# Nanobody edits against a plant ubiquitin-like domain

The target was the ubiquitin-like domain of the *Arabidopsis thaliana* ubiquitin-like domain-containing CTD phosphatase.

Target sequence: LTLTVKWNGKEYTVRICADDSVAELKRRICLLTTVLPKRQKLLYPKIGNKLSDDSLLLSSISFKPSLKMTMIGTVEDD

Starting nanobody, numbered sequentially: QVQLQESGGGLVQAGGSLRLSCAASGTTVSGNPVGWYRQAPGKERELVAGITLNGRPDYADSVKGRFTISRDNAKNTVYLQMNSLKPEDTAVYYCAVFVVEGYVYPKVYDYWGQGTQVTVSS

This is the structural model for those sequences.
């Protein structure tokens, strides 16, 4: 499963297993962006709030290669 | 070609400690995100500790305060220090490096080791 994730003026092309959960997707995005998973809001066309459910498997979501995910979130300052 | 070689797994009593090592060749661990994942039989693979692109460590809640990720850039090696081990930590542990290429359109290439078994007996 290959996803394009938009954040902070960049578009990341990310590989991830369809058997992975939304929680794991957020952790992968955290590795790339330093935005903690709990600070991430993931948006994707026509799926409502499914990406707010960390336990949901990515295989249950209809991703399309032409569409992009948007991550909204900030790096925590410490 | 990128190769990752894990070592340091084994059998340990509950409350014990292990240190996992992941030696990389064909890429550098410096400047790329790295992580330690684990998978127990019949369970989903999970990230337990990682170092982000900016160099910041992050941990799963289940291991915070017990596990420490680090890297030695001179040896091109990533470590996972595992303390206060519990039977539920029993899994195959995999290291991963996520090589990021590009600036505006970063492409991420994931590379994985073969895994090392950690077994924590009660």
């Amino acid at each position: 499963l290959t996803l394009t994730v938009k954040w902070n003026g960049k578009e990341y092309t990310v590989r991830i297993c369809a058997d992975d959960s939304v929680a794991e997707l957020k952790r992968r995005i955290c590795l790339l962006t330093t935005v903690l998973p709990k600070r991430q809001k993931l948006l994707y066309p026509k799926i409502g709030n499914k990406l707010s459910d960390d336990s949901l498997l990515l295989s249950s979501i209809s991703f399309k290669p032409s569409l992009k995910m948007t991550m909204i979130g900030t790096v925590e300052d410490d | 070609q990128v190769q990752l070689q894990e070592s340091g797994g084994g059998l340990v009593q509950a409350g014990g400690s292990l240190r996992l090592s992941c030696a990389a060749s064909g890429t550098t661990v410096s400047g790329n995100p790295v992580g330690w994942y684990r998978q127990a039989p019949g369970k989903e693979r999970e990230l337990v500790a990682g170092i982000t692109l900016n160099g910041r460590p992050d941990y799963a809640d289940s291991v915070k305060g017990r596990f420490t990720i680090s890297r030695d850039n001179a040896k091109n090696t990533v470590y996972l220090q595992m303390n206060s081990l519990k039977p539920e930590d029993t899994a195959v542990y995999y290291c991963a490096v996520f090589v990021v290429e590009g600036y505006v359109y970063p492409k991420v290439y994931d590379y994985w080791g073969q895994g090392t078994q950690v077994t924590v007996s009660s």

All structures and binding effects described here were predicted, not measured.

## L to W at position 53, D to N at 58, Y to P at 103

In the starting design, the first lead, L53 made a backbone hydrogen bond with target L31 and touched L32. Binder D58 and Y103 met target C30 and K10, respectively. The variant was predicted to lose much of its affinity. It had no reliable pose to show which edit was responsible.

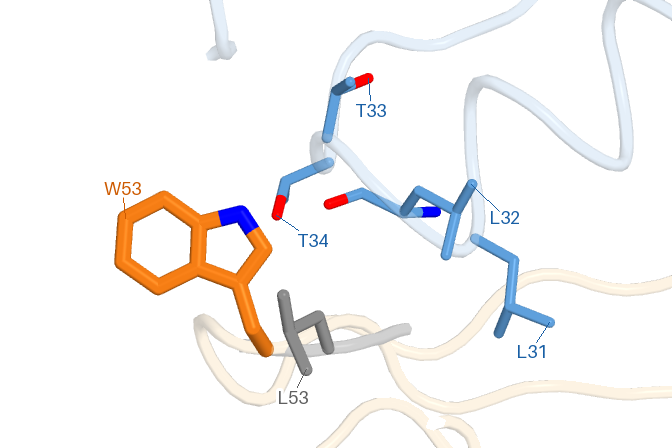
L to W at position 53 near target L31 and L32, with the old side chain gray, the new orange and target residues blue. Throughout, dashed lines are the polar contacts of just the one model drawn; only those that persist from model to model count as bonds in the text.

## T to I at position 52, Y to D at 105

T52 nestled against target C30, L31 and T34, hydrogen-bonding to T34, while Y105 touched target E11. After these edits, the modelled binder held on far more loosely than the current lead. It could not be placed confidently, but losing the threonine hydroxyl or bringing an acid near target E11 may have hurt.

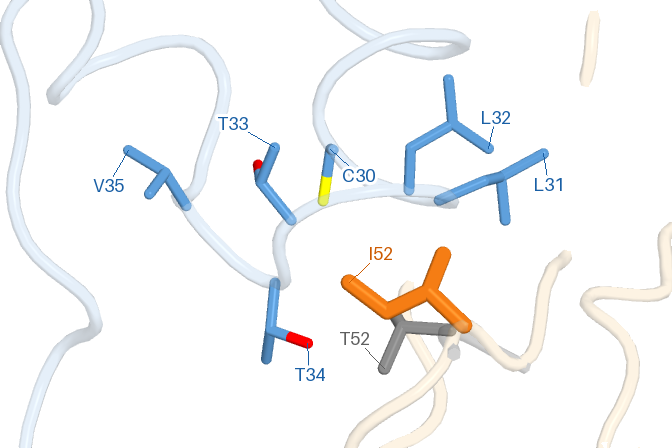
T to I at position 52, overlaid on the lead's pose beside target C30, L31 and T34.

## T to Y at position 52, F to M at 98

T52 bonded to target T34, and F98 lay against target R28 and L31. By the model's reckoning, this was a much weaker binder. No dependable pose emerged; tyrosine may have been too large for the threonine site.

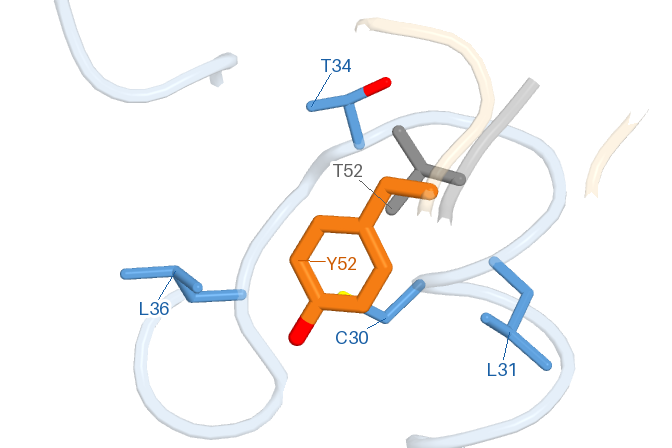
T to Y at position 52 near target C30, L31 and T34.

## Y to D at position 59, F to Q at 98

Y59 had no stable target contact, whereas F98 covered target R28 and L31. With these edits, predicted binding was far less tight. The placement was uncertain, though both F98 replacements removed an aromatic ring that plausibly shielded this helix.

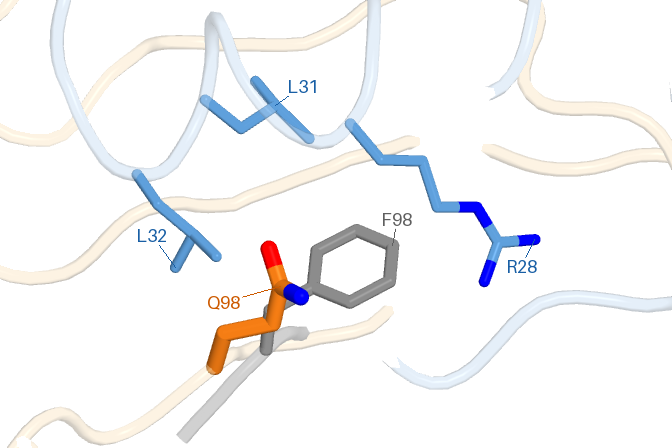
F to Q at position 98 near target R28, L31 and L32.

## P to V at position 33, V to W at 34

In CDR1, P33 rested on target L31, which V34 only grazed. Once edited, the nanobody became a much weaker predicted binder. No trustworthy contacts were available to explain the loss.

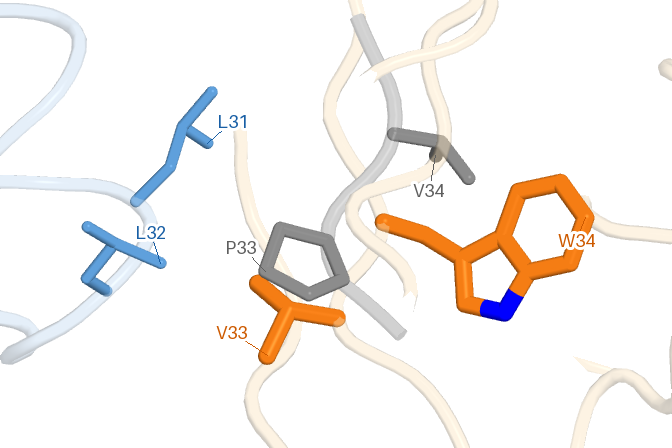
P to V at position 33 and V to W at 34 near target L31 and L32.

## V to L at position 34, P to N at 106

V34 grazed target L31. In CDR3, P106 touched target K10, E11 and Y12 and paired with the T13 backbone. The variant was predicted to gain affinity and became the current lead.

Binder L34 remained peripheral. N106 kept the pairing with target T13 and bonded to the E11 backbone through both its backbone and its side chain. Proline lacks a backbone NH, so better pairing with the target strand was the likely benefit, although neither edit was tested alone. Elsewhere, binder Y37 lost its bond to target E24, and R56 its links to target E76 and D78.

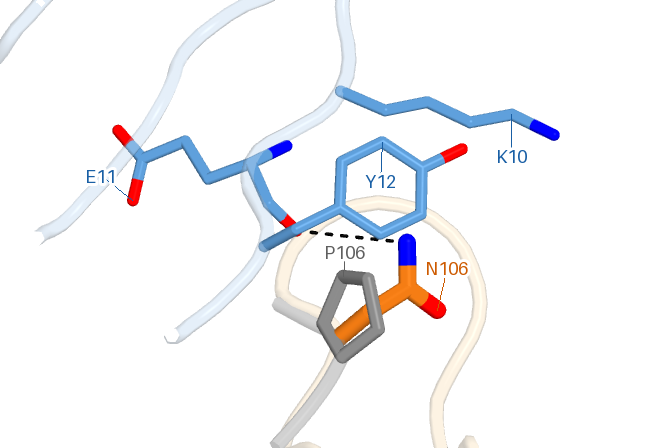
P to N at position 106 near target K10, E11 and Y12.

## N to T at position 54, V to I at 100

N54 touched and hydrogen-bonded to target T34, and V100 scarcely reached target L32. The edited binder was computed to hold on about as tightly as the current lead, which was retained. T54 preserved the hydrogen bond, suggesting that another small polar residue could serve. I100 met target L32 more fully, without evident net benefit.

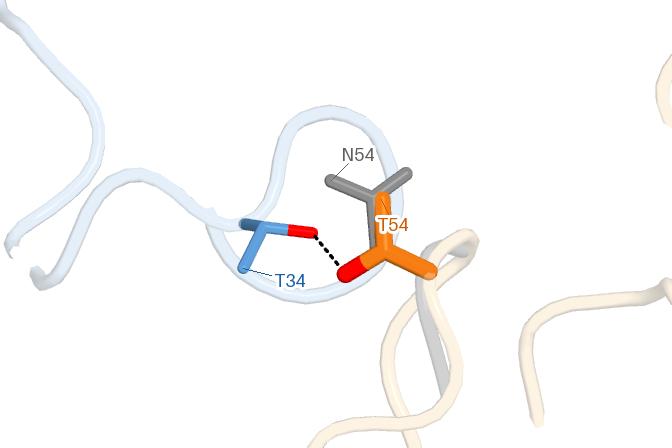
N to T at position 54 beside target T34.

## N to K at position 54, R to S at 56

N54 bonded to target T34, and R56 leaned on target T34 and L36. The model rated this variant a far weaker binder. K54 kept contact without the bond, S56 had no steady partner, and the pose shifted, costing V108 bonds to target T13 and R15. Loosening CDR2 may thus have disturbed CDR3.

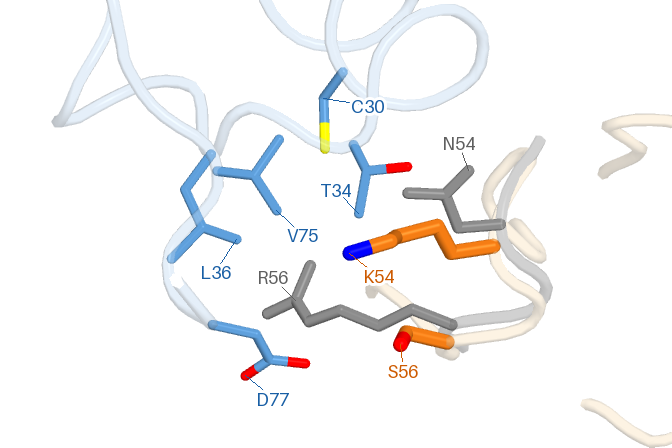
N to K at position 54 and R to S at 56 near target T34 and L36.

## I to V at position 51, D to S at 58, Y to N at 103

These residues made only glancing contacts: I51 with target L31, D58 with target C30 and L36, and Y103 with target K10. In the prediction, the variant appeared to bind about as tightly, and it was not carried forward. The replacements were similarly marginal, which probably explained the tolerance.

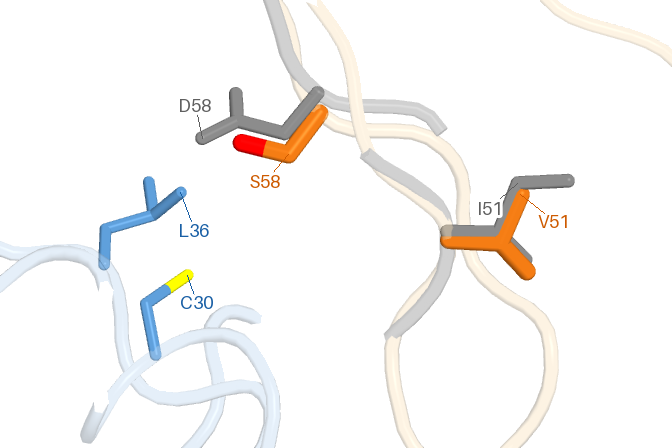
D to S at position 58 and I to V at 51 with target C30 and L36.

## N to K at position 32, D to E at 58, K to E at 107

Binder N32 had no steady partner, D58 skimmed target C30 and L36, and K107 brushed target T13. With the edits introduced, the nanobody became a tighter predicted binder and the current lead.

K32 and E58 gained no contacts, but E107 settled against target T13, and V108 paired with the T13 backbone and touched target Y12. Binder D110 lost a salt bridge to target R28. Glutamate at 107 may have suited the nearby positive charge of target R15, but no variant isolated this edit.

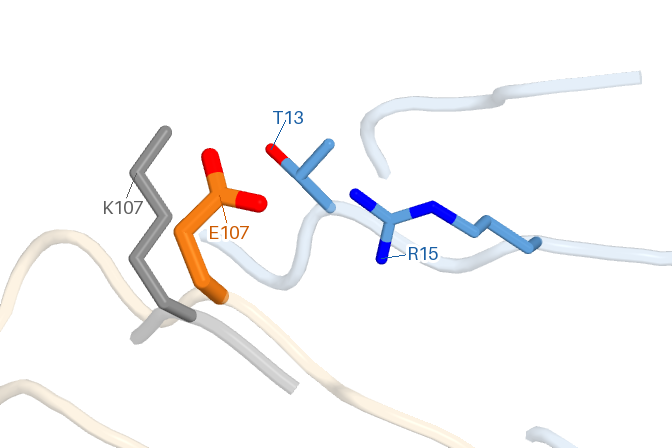
K to E at position 107 near target T13 and R15.

## G to S at position 50, I to L at 51, N to S at 106

G50 and I51 lightly touched target L31, while N106 bonded to target E11 and T13. The variant was expected to lose affinity heavily. Its pose was unresolved; serine may have crowded position 50 or been too short at 106.

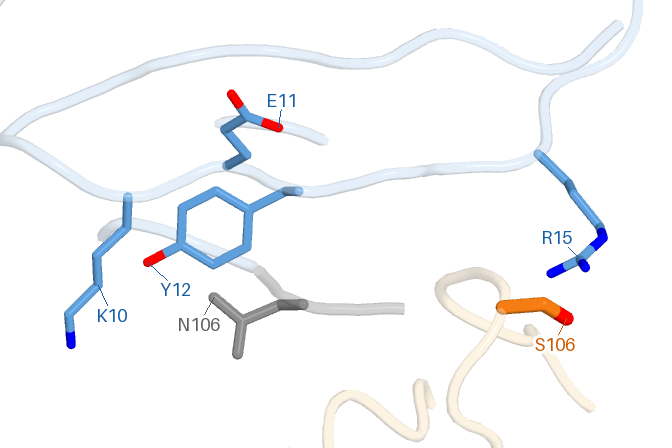
N to S at position 106, overlaid on the lead's pose beside target K10, E11 and Y12.

## R to H at position 56, N to Q at 106, V to L at 108

R56 touched target T34, N106 paired with the target strand, and V108 fitted among target Y12, T13, V14 and L32. After the edits, the computed grip was far looser. No convincing pose was found, but the longer side chains at 106 and 108 may have disrupted a close fit.

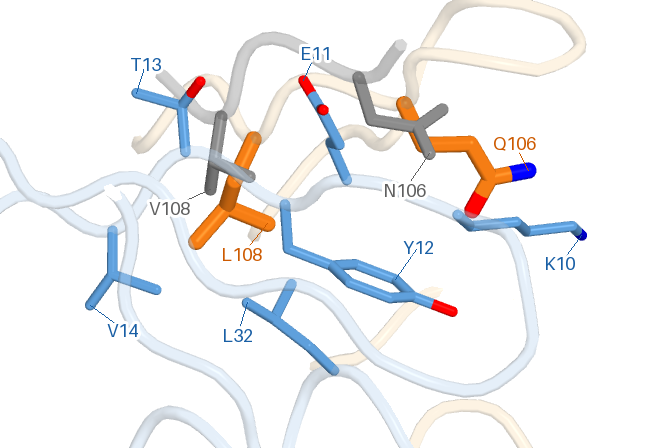
V to L at position 108 and N to Q at 106 near target E11, Y12, V14 and L32.

## T to W at position 52, N to Y at 54, D to Y at 110

T52 and N54 both bonded to target T34, and D110 barely reached target R15. By the model's estimate, the variant bound much more weakly. Its contacts were uncertain, though large rings probably suited the compact site around target T34 poorly.

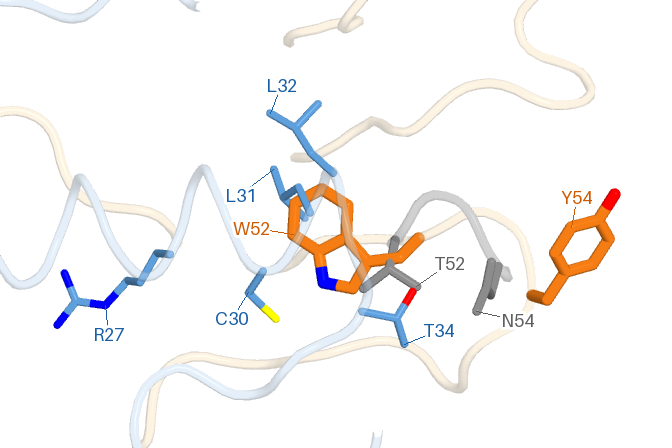
T to W at position 52 and N to Y at 54, overlaid on the lead's pose beside target L31 and T34.

## N to P at position 106, E to K at 107, V to T at 108

These residues ran along the target strand from E11 to R15. With two reversions and a new threonine, the modelled binder appeared to bind less tightly. P106 lost the bonds to target E11, and K107 only brushed target T13. T108 added a bond to the T13 backbone but lost packing against target Y12 and V14. Poorer pairing and packing probably both contributed.

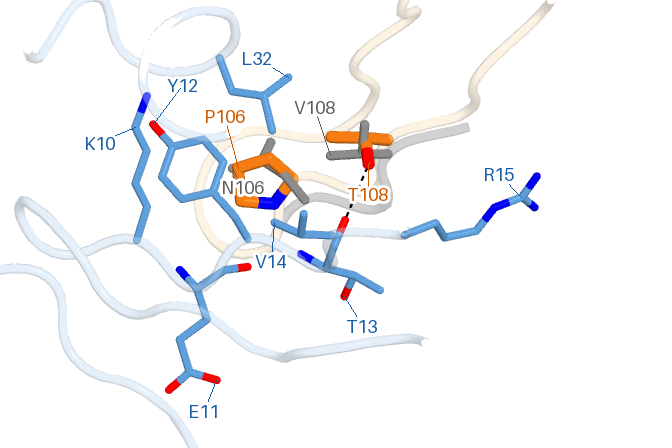
V to T at position 108 and N to P at 106 along target K10 to R15.

## V to H at position 104, N to Y at 106, V to S at 108

V104 and N106 paired with the target E11 backbone, and V108 contacted target Y12, V14 and L32. Once these edits were made, predicted binding became far weaker. H104 lost its pairing, and S108 lost valine's packing. Y106 kept its backbone bonds, but its side chain bonded to target K10 instead of E11. The missing hydrophobic contact likely contributed.

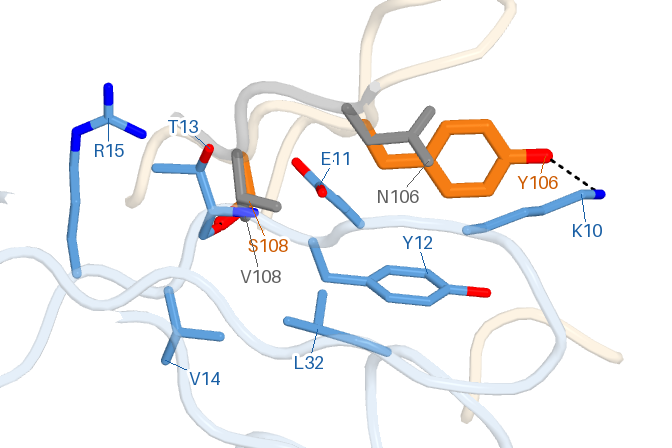
V to S at position 108 and N to Y at 106 near target K10, Y12, V14 and L32.

## V to H at position 104, N to L at 106

Both original residues paired with the target E11 backbone, which the N106 side chain also engaged. The variant was predicted to lose affinity. Backbone pairing survived and L106 touched target K10 and Y12, but leucine could not supply the side-chain bond. That bond probably mattered, although H104 or lost framework bonds to target S21 and E24 could also have been responsible.

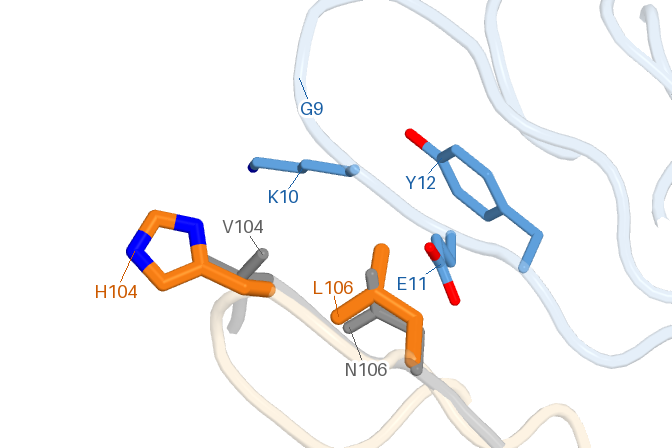
N to L at position 106 and V to H at 104 along target G9 to Y12.

## R to S at position 56, V to W at 108

R56 rested on target T34, and V108 sat between the target strand and helix residue L32. After these edits, the binder was expected to hold on far more loosely. No reliable pose resulted; tryptophan may have overfilled the site, though S56 had also featured in an earlier large loss.

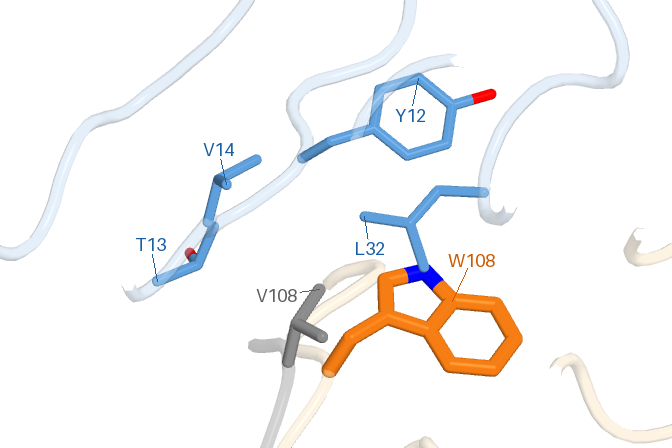
V to W at position 108 near target Y12, T13, V14 and L32.

## Final design and target preferences

The best design carried V to L at position 34, P to N at 106, N to K at 32, D to E at 58 and K to E at 107. It was predicted to bind far better than the start, with a moderately confident interface.

Final sequence: QVQLQESGGGLVQAGGSLRLSCAASGTTVSGKPLGWYRQAPGKERELVAGITLNGRPEYADSVKGRFTISRDNAKNTVYLQMNSLKPEDTAVYYCAVFVVEGYVYNEVYDYWGQGTQVTVSS

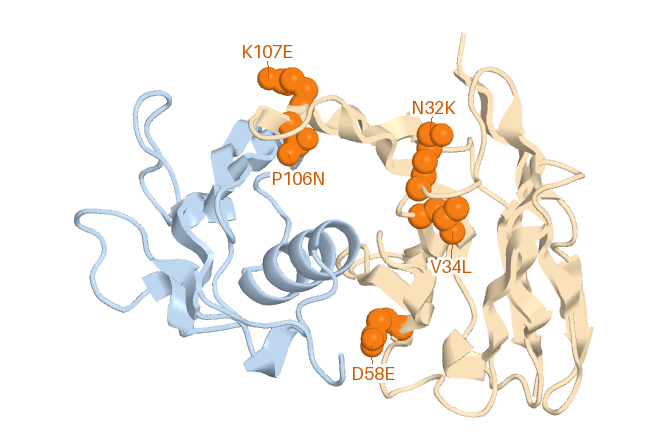
The final complex, with the target pale blue, the binder pale orange and changed side chains as orange spheres.

The predictions favored a CDR3 whose positions 104, 106 and 108 paired with the backbone of target E11 and T13. The preferred combination had hydrogen-bonding asparagine at 106, glutamate at 107 and compact, hydrophobic valine at 108. Around target L31, it retained nonpolar P33, L47 and F98, while small polar residues at 52 and 54 bonded to target T34. Framework Y37 and R45 engaged target R28 and D20 but, like L47, were never varied.

Peripheral positions 51, 58 and 103 tolerated some changes. Because edits always came in groups, the cautions remained inferences: the predictions favored avoiding bulk at 52, larger or polar residues at 108, removal of the ring at 98, and loss of side-chain hydrogen bonding at 54 or 106.